Nanobody mutations against a molybdopterin synthase sulfur carrier subunit from Chloroflexota

Target sequence: MGGIRVLDITVLYFAAYREQSGKTTEKFSLTEASILSDLIDTVLKSHPQIKCSKDRMVAAVNEEYQLHNYPLKNGDMVALIPPVSGGQINQE

Starting nanobody, numbered sequentially rather than by an antibody scheme: EVQLAESGGGLVEPGGSLRLSCAASGRSISRAIMGWGRQAPGKQRELVATILLNGLTSYVDSVKGRFTISRDNAKNTVYLQMNSLKPEDTAVYYCNAQLVRRSGSIYDSWGQGTQVTVSS

The two are predicted to dock like this:
């Protein structure tokens, strides 16, 4: 008999994301086998005022920048980091 | 600790081109946000181009369409191709790496800079 296991993830919001989310930290529960991309989707859905397209959102998992296909583990700490101070650079 | 060494600056006429290189050592850039900043006389240093881990780029309006940032993770090197140079592009250009500290805070590492002068 197996149960559904979940990942408990803590998100840390920095700089503009702290202002836009209204939080410094937040906990999320995700299904087992979730990747960083799934967490970012959840964050952007929960906080539509965050001004960042998904592809440009930079995250550090346990103090190391990771690509969005990074597999999450229970207890991971995910820092969401605005890519440029001031936000003036146009995207390509 | 990452060390950044820029090269490729010089004197160029308006409309000319230069390619800057930034050799990184001490740490792989594959997991760093890389960029180029510049500091003109009497002004604060400002980022003008960035490139993310996934290769997506961003530019300030004043250089968009003229400058191209690229990275070669295998060579641990970042480039800035500068075309259609204007006198207002005159500045010291610095390579930048945005990194995460063990404490979770974010910091920038900068190179020593390379002078670009656009003048007749």

Every structure and binding outcome here is a computational prediction, not a measurement.

Mutant 1. Suppose R31E and S58T are introduced into the binder. What happens to its binding? Result: It probably weakens. In the starting design, R31 in CDR1 lies against target E64, and S58 in CDR2 hydrogen bonds to target R56. The mutant has no reliable docked model. A glutamate beside E64 could be repelled, but the mutations are not tested separately. The starting sequence remains the working design.

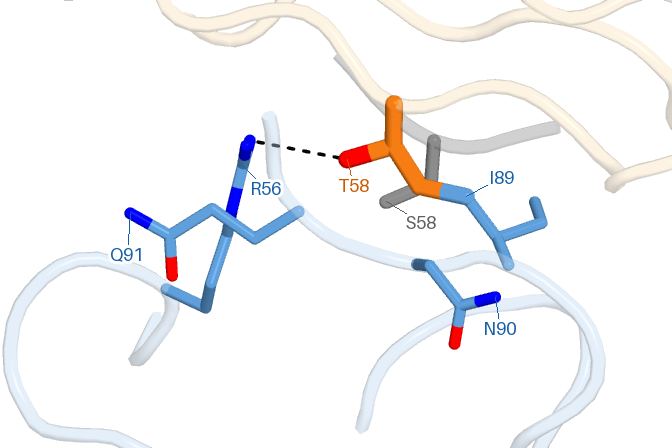
S58T near target R56, I89, N90 and Q91, with the old side chain gray, the new one orange and target residues blue. The close-ups each come from a single predicted structure, whose polar contacts are dashed; the text goes by what most predictions agree on, which may be fewer bonds.

Mutant 2. Is the target bound less tightly after V100F? Result: No, more tightly, by prediction. V100 in CDR3 rests on target loop residues E63 and Y65. Phenylalanine keeps these and reaches the target's strand residues A60, A79 and I81, while binder R102 gains contact with target E63. The larger ring probably covers a hydrophobic patch that valine cannot reach. V100F joins the working design.

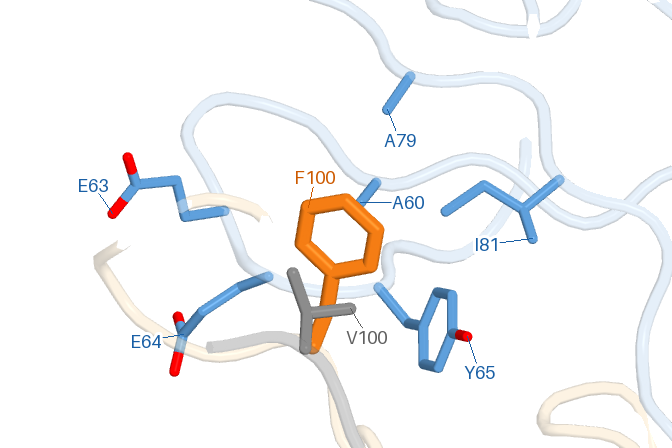
V100F with target A60, E63, E64, Y65, A79 and I81.

Mutant 3. What does I33R do to complex formation? Result: Complex formation is predicted to be strongly disfavoured. I33 in CDR1 sits against target V58, Y65 and P83, and with arginine the binder cannot be placed with confidence. A long, charged side chain probably suits this largely nonpolar surface poorly. I33 stays.

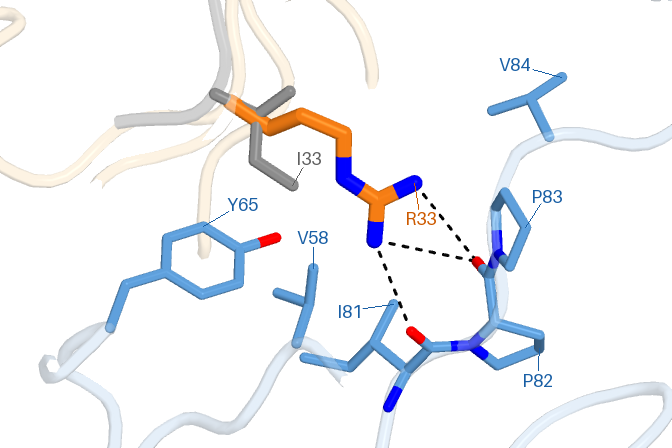
I33R with target V58, Y65 and I81 to V84.

Mutant 4. How is binding affected by R101N? Result: Negatively, in the model. R101 in CDR3 has no consistent partner on the target. Asparagine only grazes target E63, and the binder's neighbouring R102 loses its contact with that residue. The cost may be indirect, through a change in the loop's shape. The mutation is dropped.

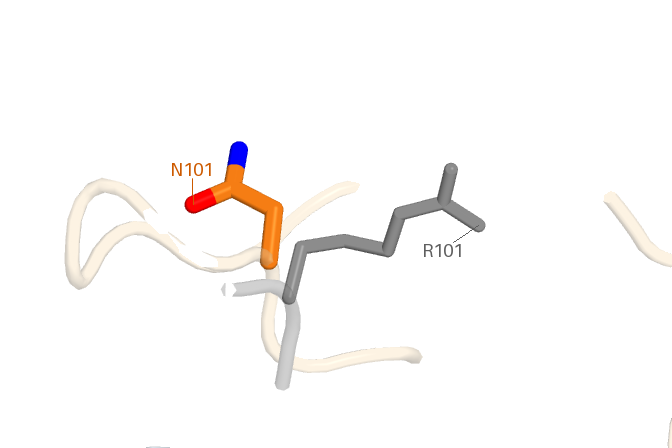
R101N, with no target residue near enough to be drawn.

Mutant 5. Does a binder with I33M and Q98Y bind better or worse than the working design? Result: Much worse; predicted binding drops sharply. The mutations replace I33, on target V58, Y65 and P83, and CDR3's Q98, which touches target V84 and hydrogen bonds to its backbone. No trustworthy arrangement emerges. Flexible methionine may fit less snugly, or the bulky tyrosine may crowd the interface. Neither is kept.

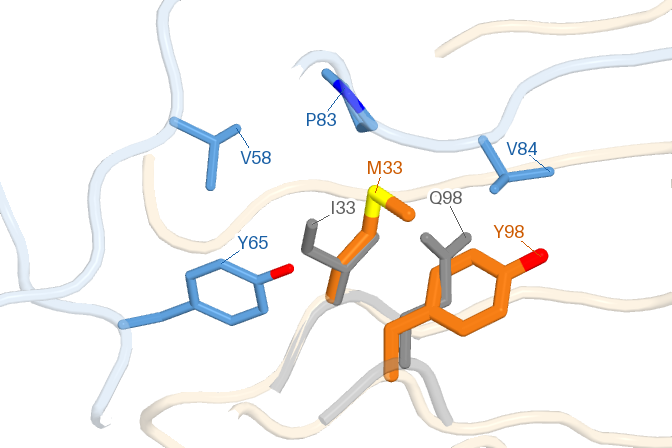
Q98Y and I33M laid onto the earlier design's pose, with target V58, Y65, P83 and V84.

Mutant 6. Suppose the binder receives L52S and R102E. What becomes of its binding? Result: It likely weakens greatly. L52 in CDR2 nestles against target R56 and V58, and R102 in CDR3 meets target E63. The mutant's position on the target is uncertain. Serine gives up nonpolar bulk and glutamate brings like charges together, so either could be responsible. Both are discarded.

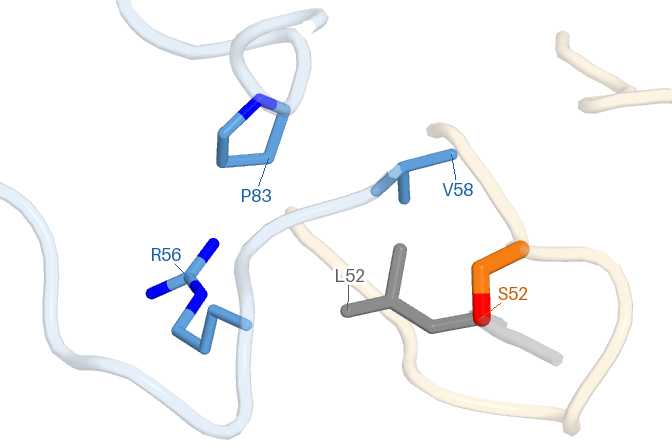
L52S with target R56, V58 and P83.

Mutant 7. Is the target held less tightly after L52V and R102K? Result: Yes, far less tightly, according to the prediction. These gentler mutations keep binder position 52 hydrophobic and 102 positive, yet again no dependable complex is modelled. Side-chain length or shape may matter at one or both sites. The working design is unchanged.

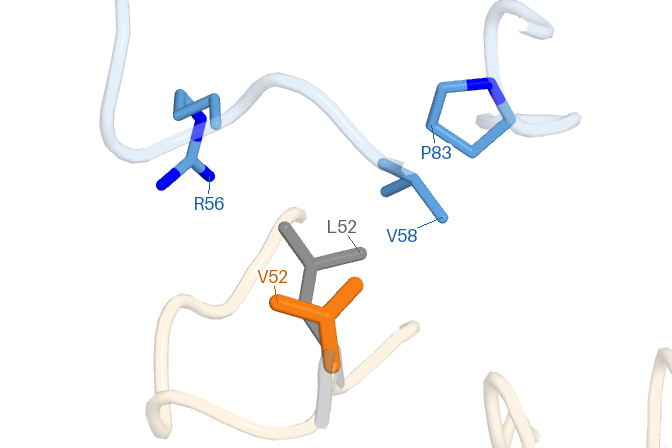
L52V laid onto the earlier design's pose, with target R56, V58 and P83.

Mutant 8. What effect do N54I and L99F have on complex formation? Result: The complex is predicted to be much less favoured. N54 in CDR2 hydrogen bonds to the backbone of target D55, in a helix. Isoleucine's side chain cannot, and only brushes target D55 and L67. CDR3 position 99 skims target Y65 with either residue. Although framework residues L47 and W110 gain contact with target I89, the lost hydrogen bond plausibly matters more. The pair is rejected.

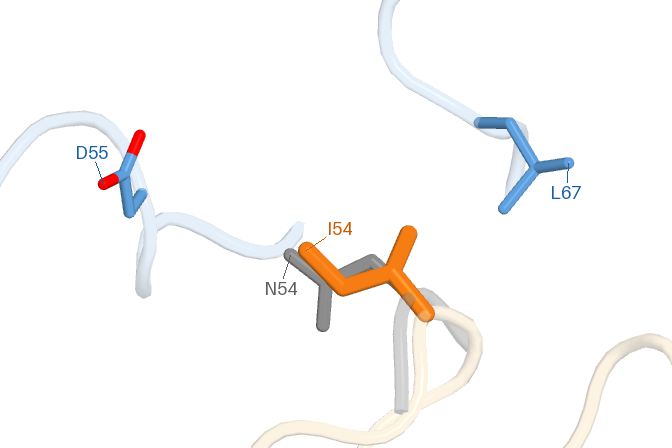
N54I with target D55 and L67.

Mutant 9. How does binding respond to R101G and G104N? Result: Very positively, by prediction. Neither CDR3 position previously holds a steady contact. Now N104 lies on target L12, in a strand, and G101 lightly touches target E63. Binder Q98 moves its hydrogen bond from the target's V84 backbone to Y65, and F100 adds target E64. Binder L47 trades target V84 for I89, and L52 leaves target V58. Relocating a glycine may let the loop settle differently, though neither mutation can be credited alone. Both enter the working design.

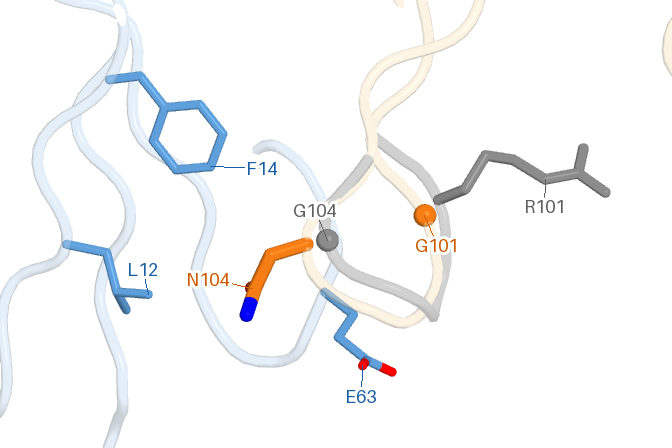
G104N and R101G with target L12, F14 and E63.

Mutant 10. Is the L52F and S58D mutant a better or worse binder than the working design? Result: Worse; modelled binding falls. At CDR2 position 52, phenylalanine exchanges leucine's contact with target R56 for V58 and P83. Aspartate at 58, like the serine before it, makes only slight contact with target R56 despite its opposite charge. Framework R45 gains target I89. Leaving R56 may be the cost, but the cause is not isolated. Neither mutation is retained.

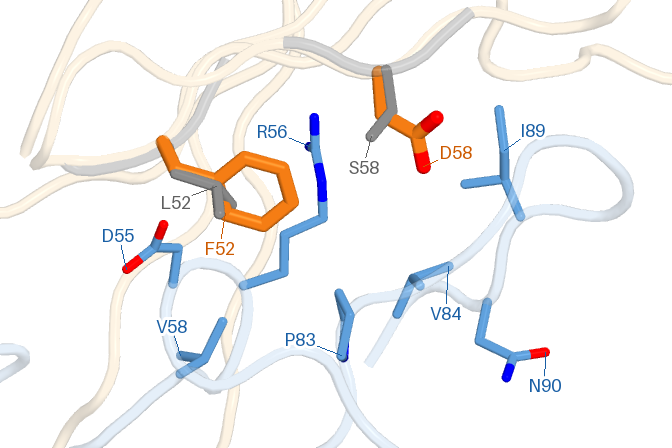
L52F and S58D with target D55, R56, V58, P83, V84, I89 and N90.

Mutant 11. Suppose L53H is introduced. What happens to binding? Result: It probably weakens. Histidine keeps this CDR2 position on target Y65, Q66 and L67 and adds a hydrogen bond to the Q66 backbone. Binder R31 gains a salt bridge with target E64 and L52 regains target V58, but CDR3's S103 loses its backbone hydrogen bond to target E63. That loss, or a more polar ring against target Y65 and L67, may outweigh the gains. L53 stays.

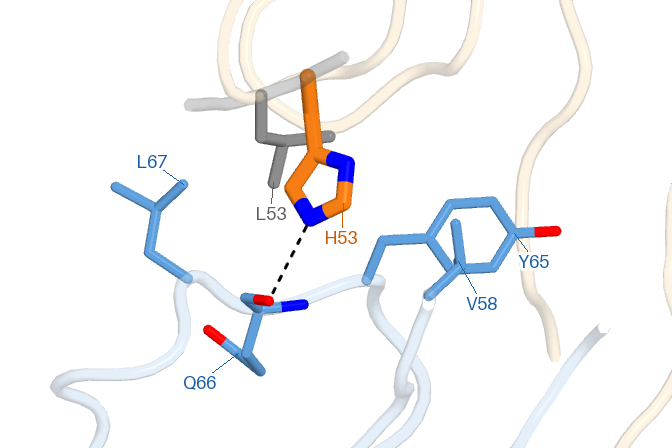
L53H with target V58, Y65, Q66 and L67.

Mutant 12. Is the target bound less tightly after L53I? Result: No, about equally tightly in the model. Isoleucine covers the same target residues, Y65, Q66 and L67, suggesting that either aliphatic shape serves here. With no clear gain, the working design keeps leucine.

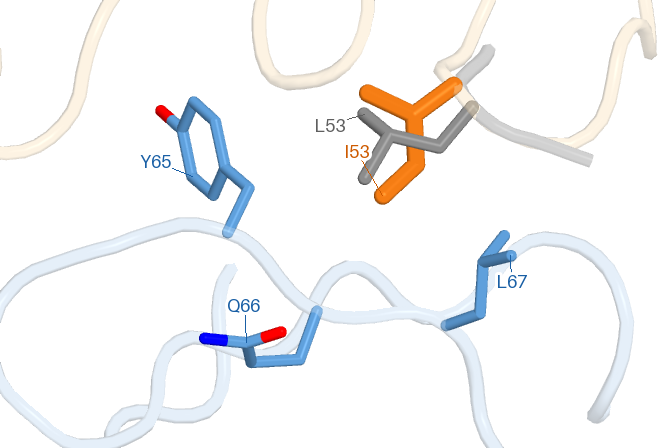
L53I with target Y65, Q66 and L67.

Mutant 13. What do Y59W and G101D do to complex formation? Result: It is predicted to be heavily disfavoured. Y59 in CDR2 has no lasting contact, whereas tryptophan meets N90 and E92 in the target's tail, with a backbone-to-backbone hydrogen bond to N90. Binder S58 replaces L47 on target I89. In CDR3, D101 no longer touches target E63, F100 loses target E64, and S103 loses its bond to E63. Aspartate may be repelled by this acidic loop, though the tryptophan could also contribute. Both are dropped.

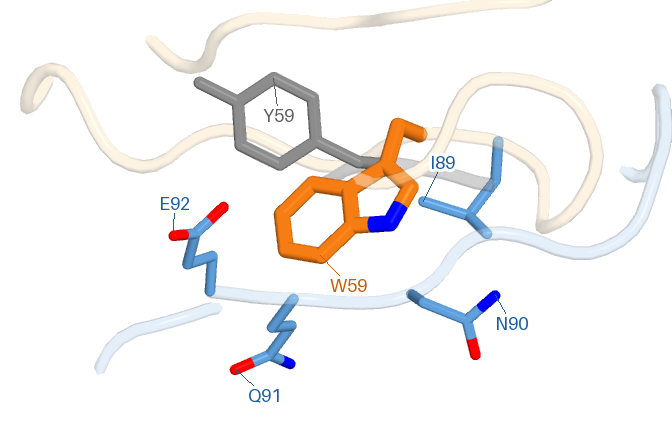
Y59W with target I89, N90, Q91 and E92.

Mutant 14. How is binding affected by L53F and F100I? Result: Very negatively, as modelled. Binder L53 lies on target Y65 to L67, while F100 spans target F14, A60, E63 to Y65, A79 and I81. No convincing binding mode is found for the mutant. Since phenylalanine earlier outperforms valine at 100, losing that ring is a likely cause, although added bulk at 53 may also hurt. Neither is carried forward.

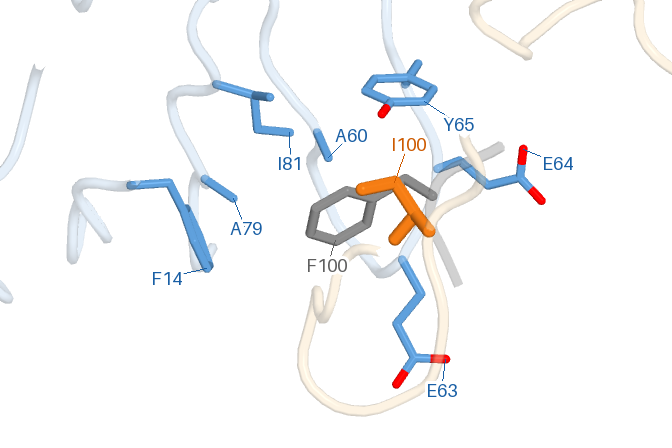
F100I with target F14, A60, E63, E64, Y65, A79 and I81.

Mutant 15. Does Q98V bind better or worse than the working design? Result: Far worse; expected binding drops steeply. Q98 in CDR3 hydrogen bonds to target Y65, and with valine the docking becomes unreliable. Valine is shorter and has no polar group, so glutamine's reach and hydrogen bonding are probably important. Q98 stays.

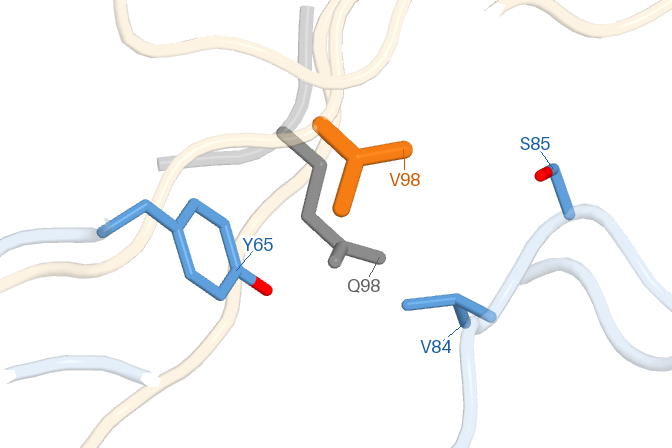
Q98V with target Y65, V84 and S85.

Mutant 16. Suppose N54H and Y59Q are made in CDR2. What happens to binding? Result: It likely weakens. Histidine preserves the hydrogen bond to the target's D55 backbone, and position 59 stays out of regular contact with either residue. The contacts do not explain the decline, and the working design stands.

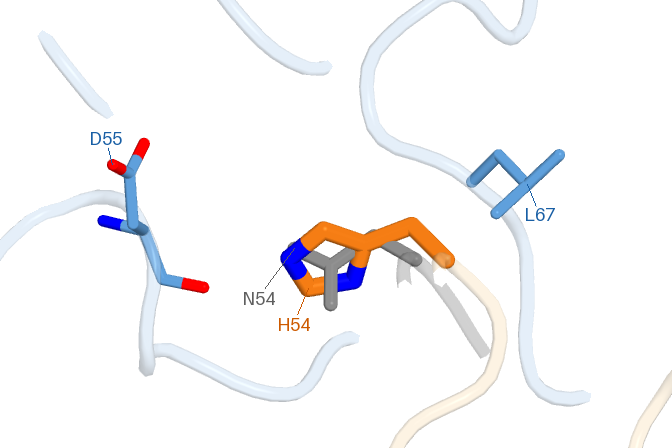
N54H with target D55 and L67.

Mutant 17. Is the target gripped less tightly after L99F and S105R? Result: No, it is predicted to be gripped more tightly. In CDR3, F99 only grazes target Y65, as leucine does, and neither serine nor arginine at 105 has a stable partner. Framework R45 gains target I89, but the contacts otherwise offer little explanation. Both mutations join the working design. L99F also appears in mutant 8, which points to N54I as the problem there, although the backgrounds differ.

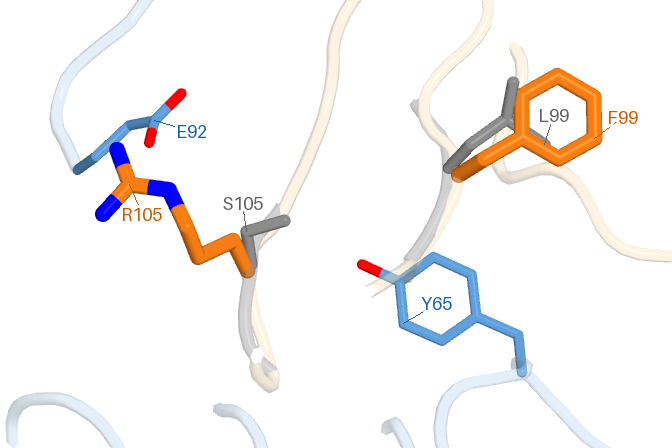
L99F and S105R with target Y65 and E92.

Mutant 18. What is the effect of R31Y and F99D on complex formation? Result: It is predicted to become far less favourable. Binder R31 lies against target E64 and Q66 and hydrogen bonds to Q66; tyrosine retains only E64. D99 still just brushes target Y65, while F100 loses target E64 and S58 gains a hydrogen bond to target R56. Removing a positive charge and adding a negative one near an acidic loop may explain the decline. Neither mutation is kept.

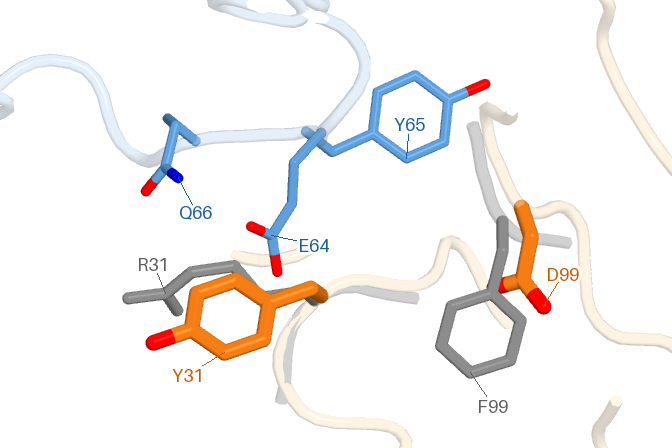
R31Y and F99D with target E64, Y65 and Q66.

The best design overall is mutant 17, carrying L99F, V100F, R101G, G104N and S105R, all in CDR3. It is predicted to bind far better than the starting nanobody, with a confidently modelled interface.

Final sequence: EVQLAESGGGLVEPGGSLRLSCAASGRSISRAIMGWGRQAPGKQRELVATILLNGLTSYVDSVKGRFTISRDNAKNTVYLQMNSLKPEDTAVYYCNAQFFGRSNRIYDSWGQGTQVTVSS

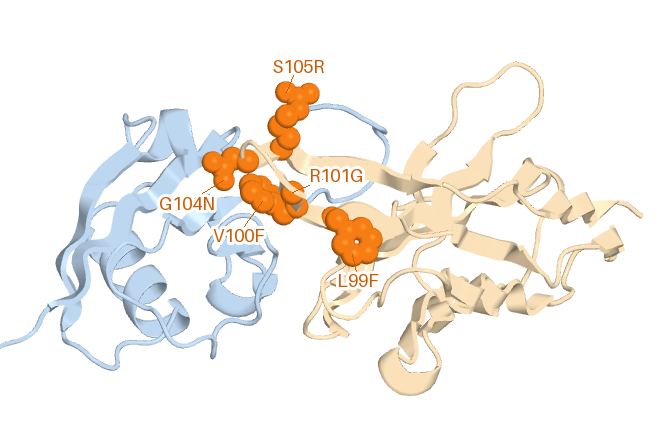
The final complex, with the target pale blue, the binder pale orange and side chains that differ from the start as orange spheres.

The predictions favour a binder that covers the target's hydrophobic strand surface and the loop around Y65. The clearest preference is for phenylalanine at binder position 100, over target F14, A60, A79 and I81. Around it, they favour isoleucine at 33 on target V58 and Y65, leucine or isoleucine at 53 on target Y65 to L67, and glutamine at 98 to hydrogen bond to target Y65.

Other preferences rest on paired mutations. On the target's helix, these are binder L52 against R56 and N54 bonded to the D55 backbone. At the target's loop, it is binder R31 beside E64 and Q66. In CDR3, G101 with N104 is favoured, as is F99 with R105, and the binder's S103 backbone bonds to target E63. Framework residues 45 to 47, V60 and W110 meet the target's tail from G86 to I89, but are untested by mutation.

The predictions argue against arginine at binder position 33, histidine at 53, valine at 98 and asparagine at 101. They also caution against acidic residues near target E63 and E64: every mutant with one at binder position 31, 99, 101 or 102 fares worse, though each carries a second mutation.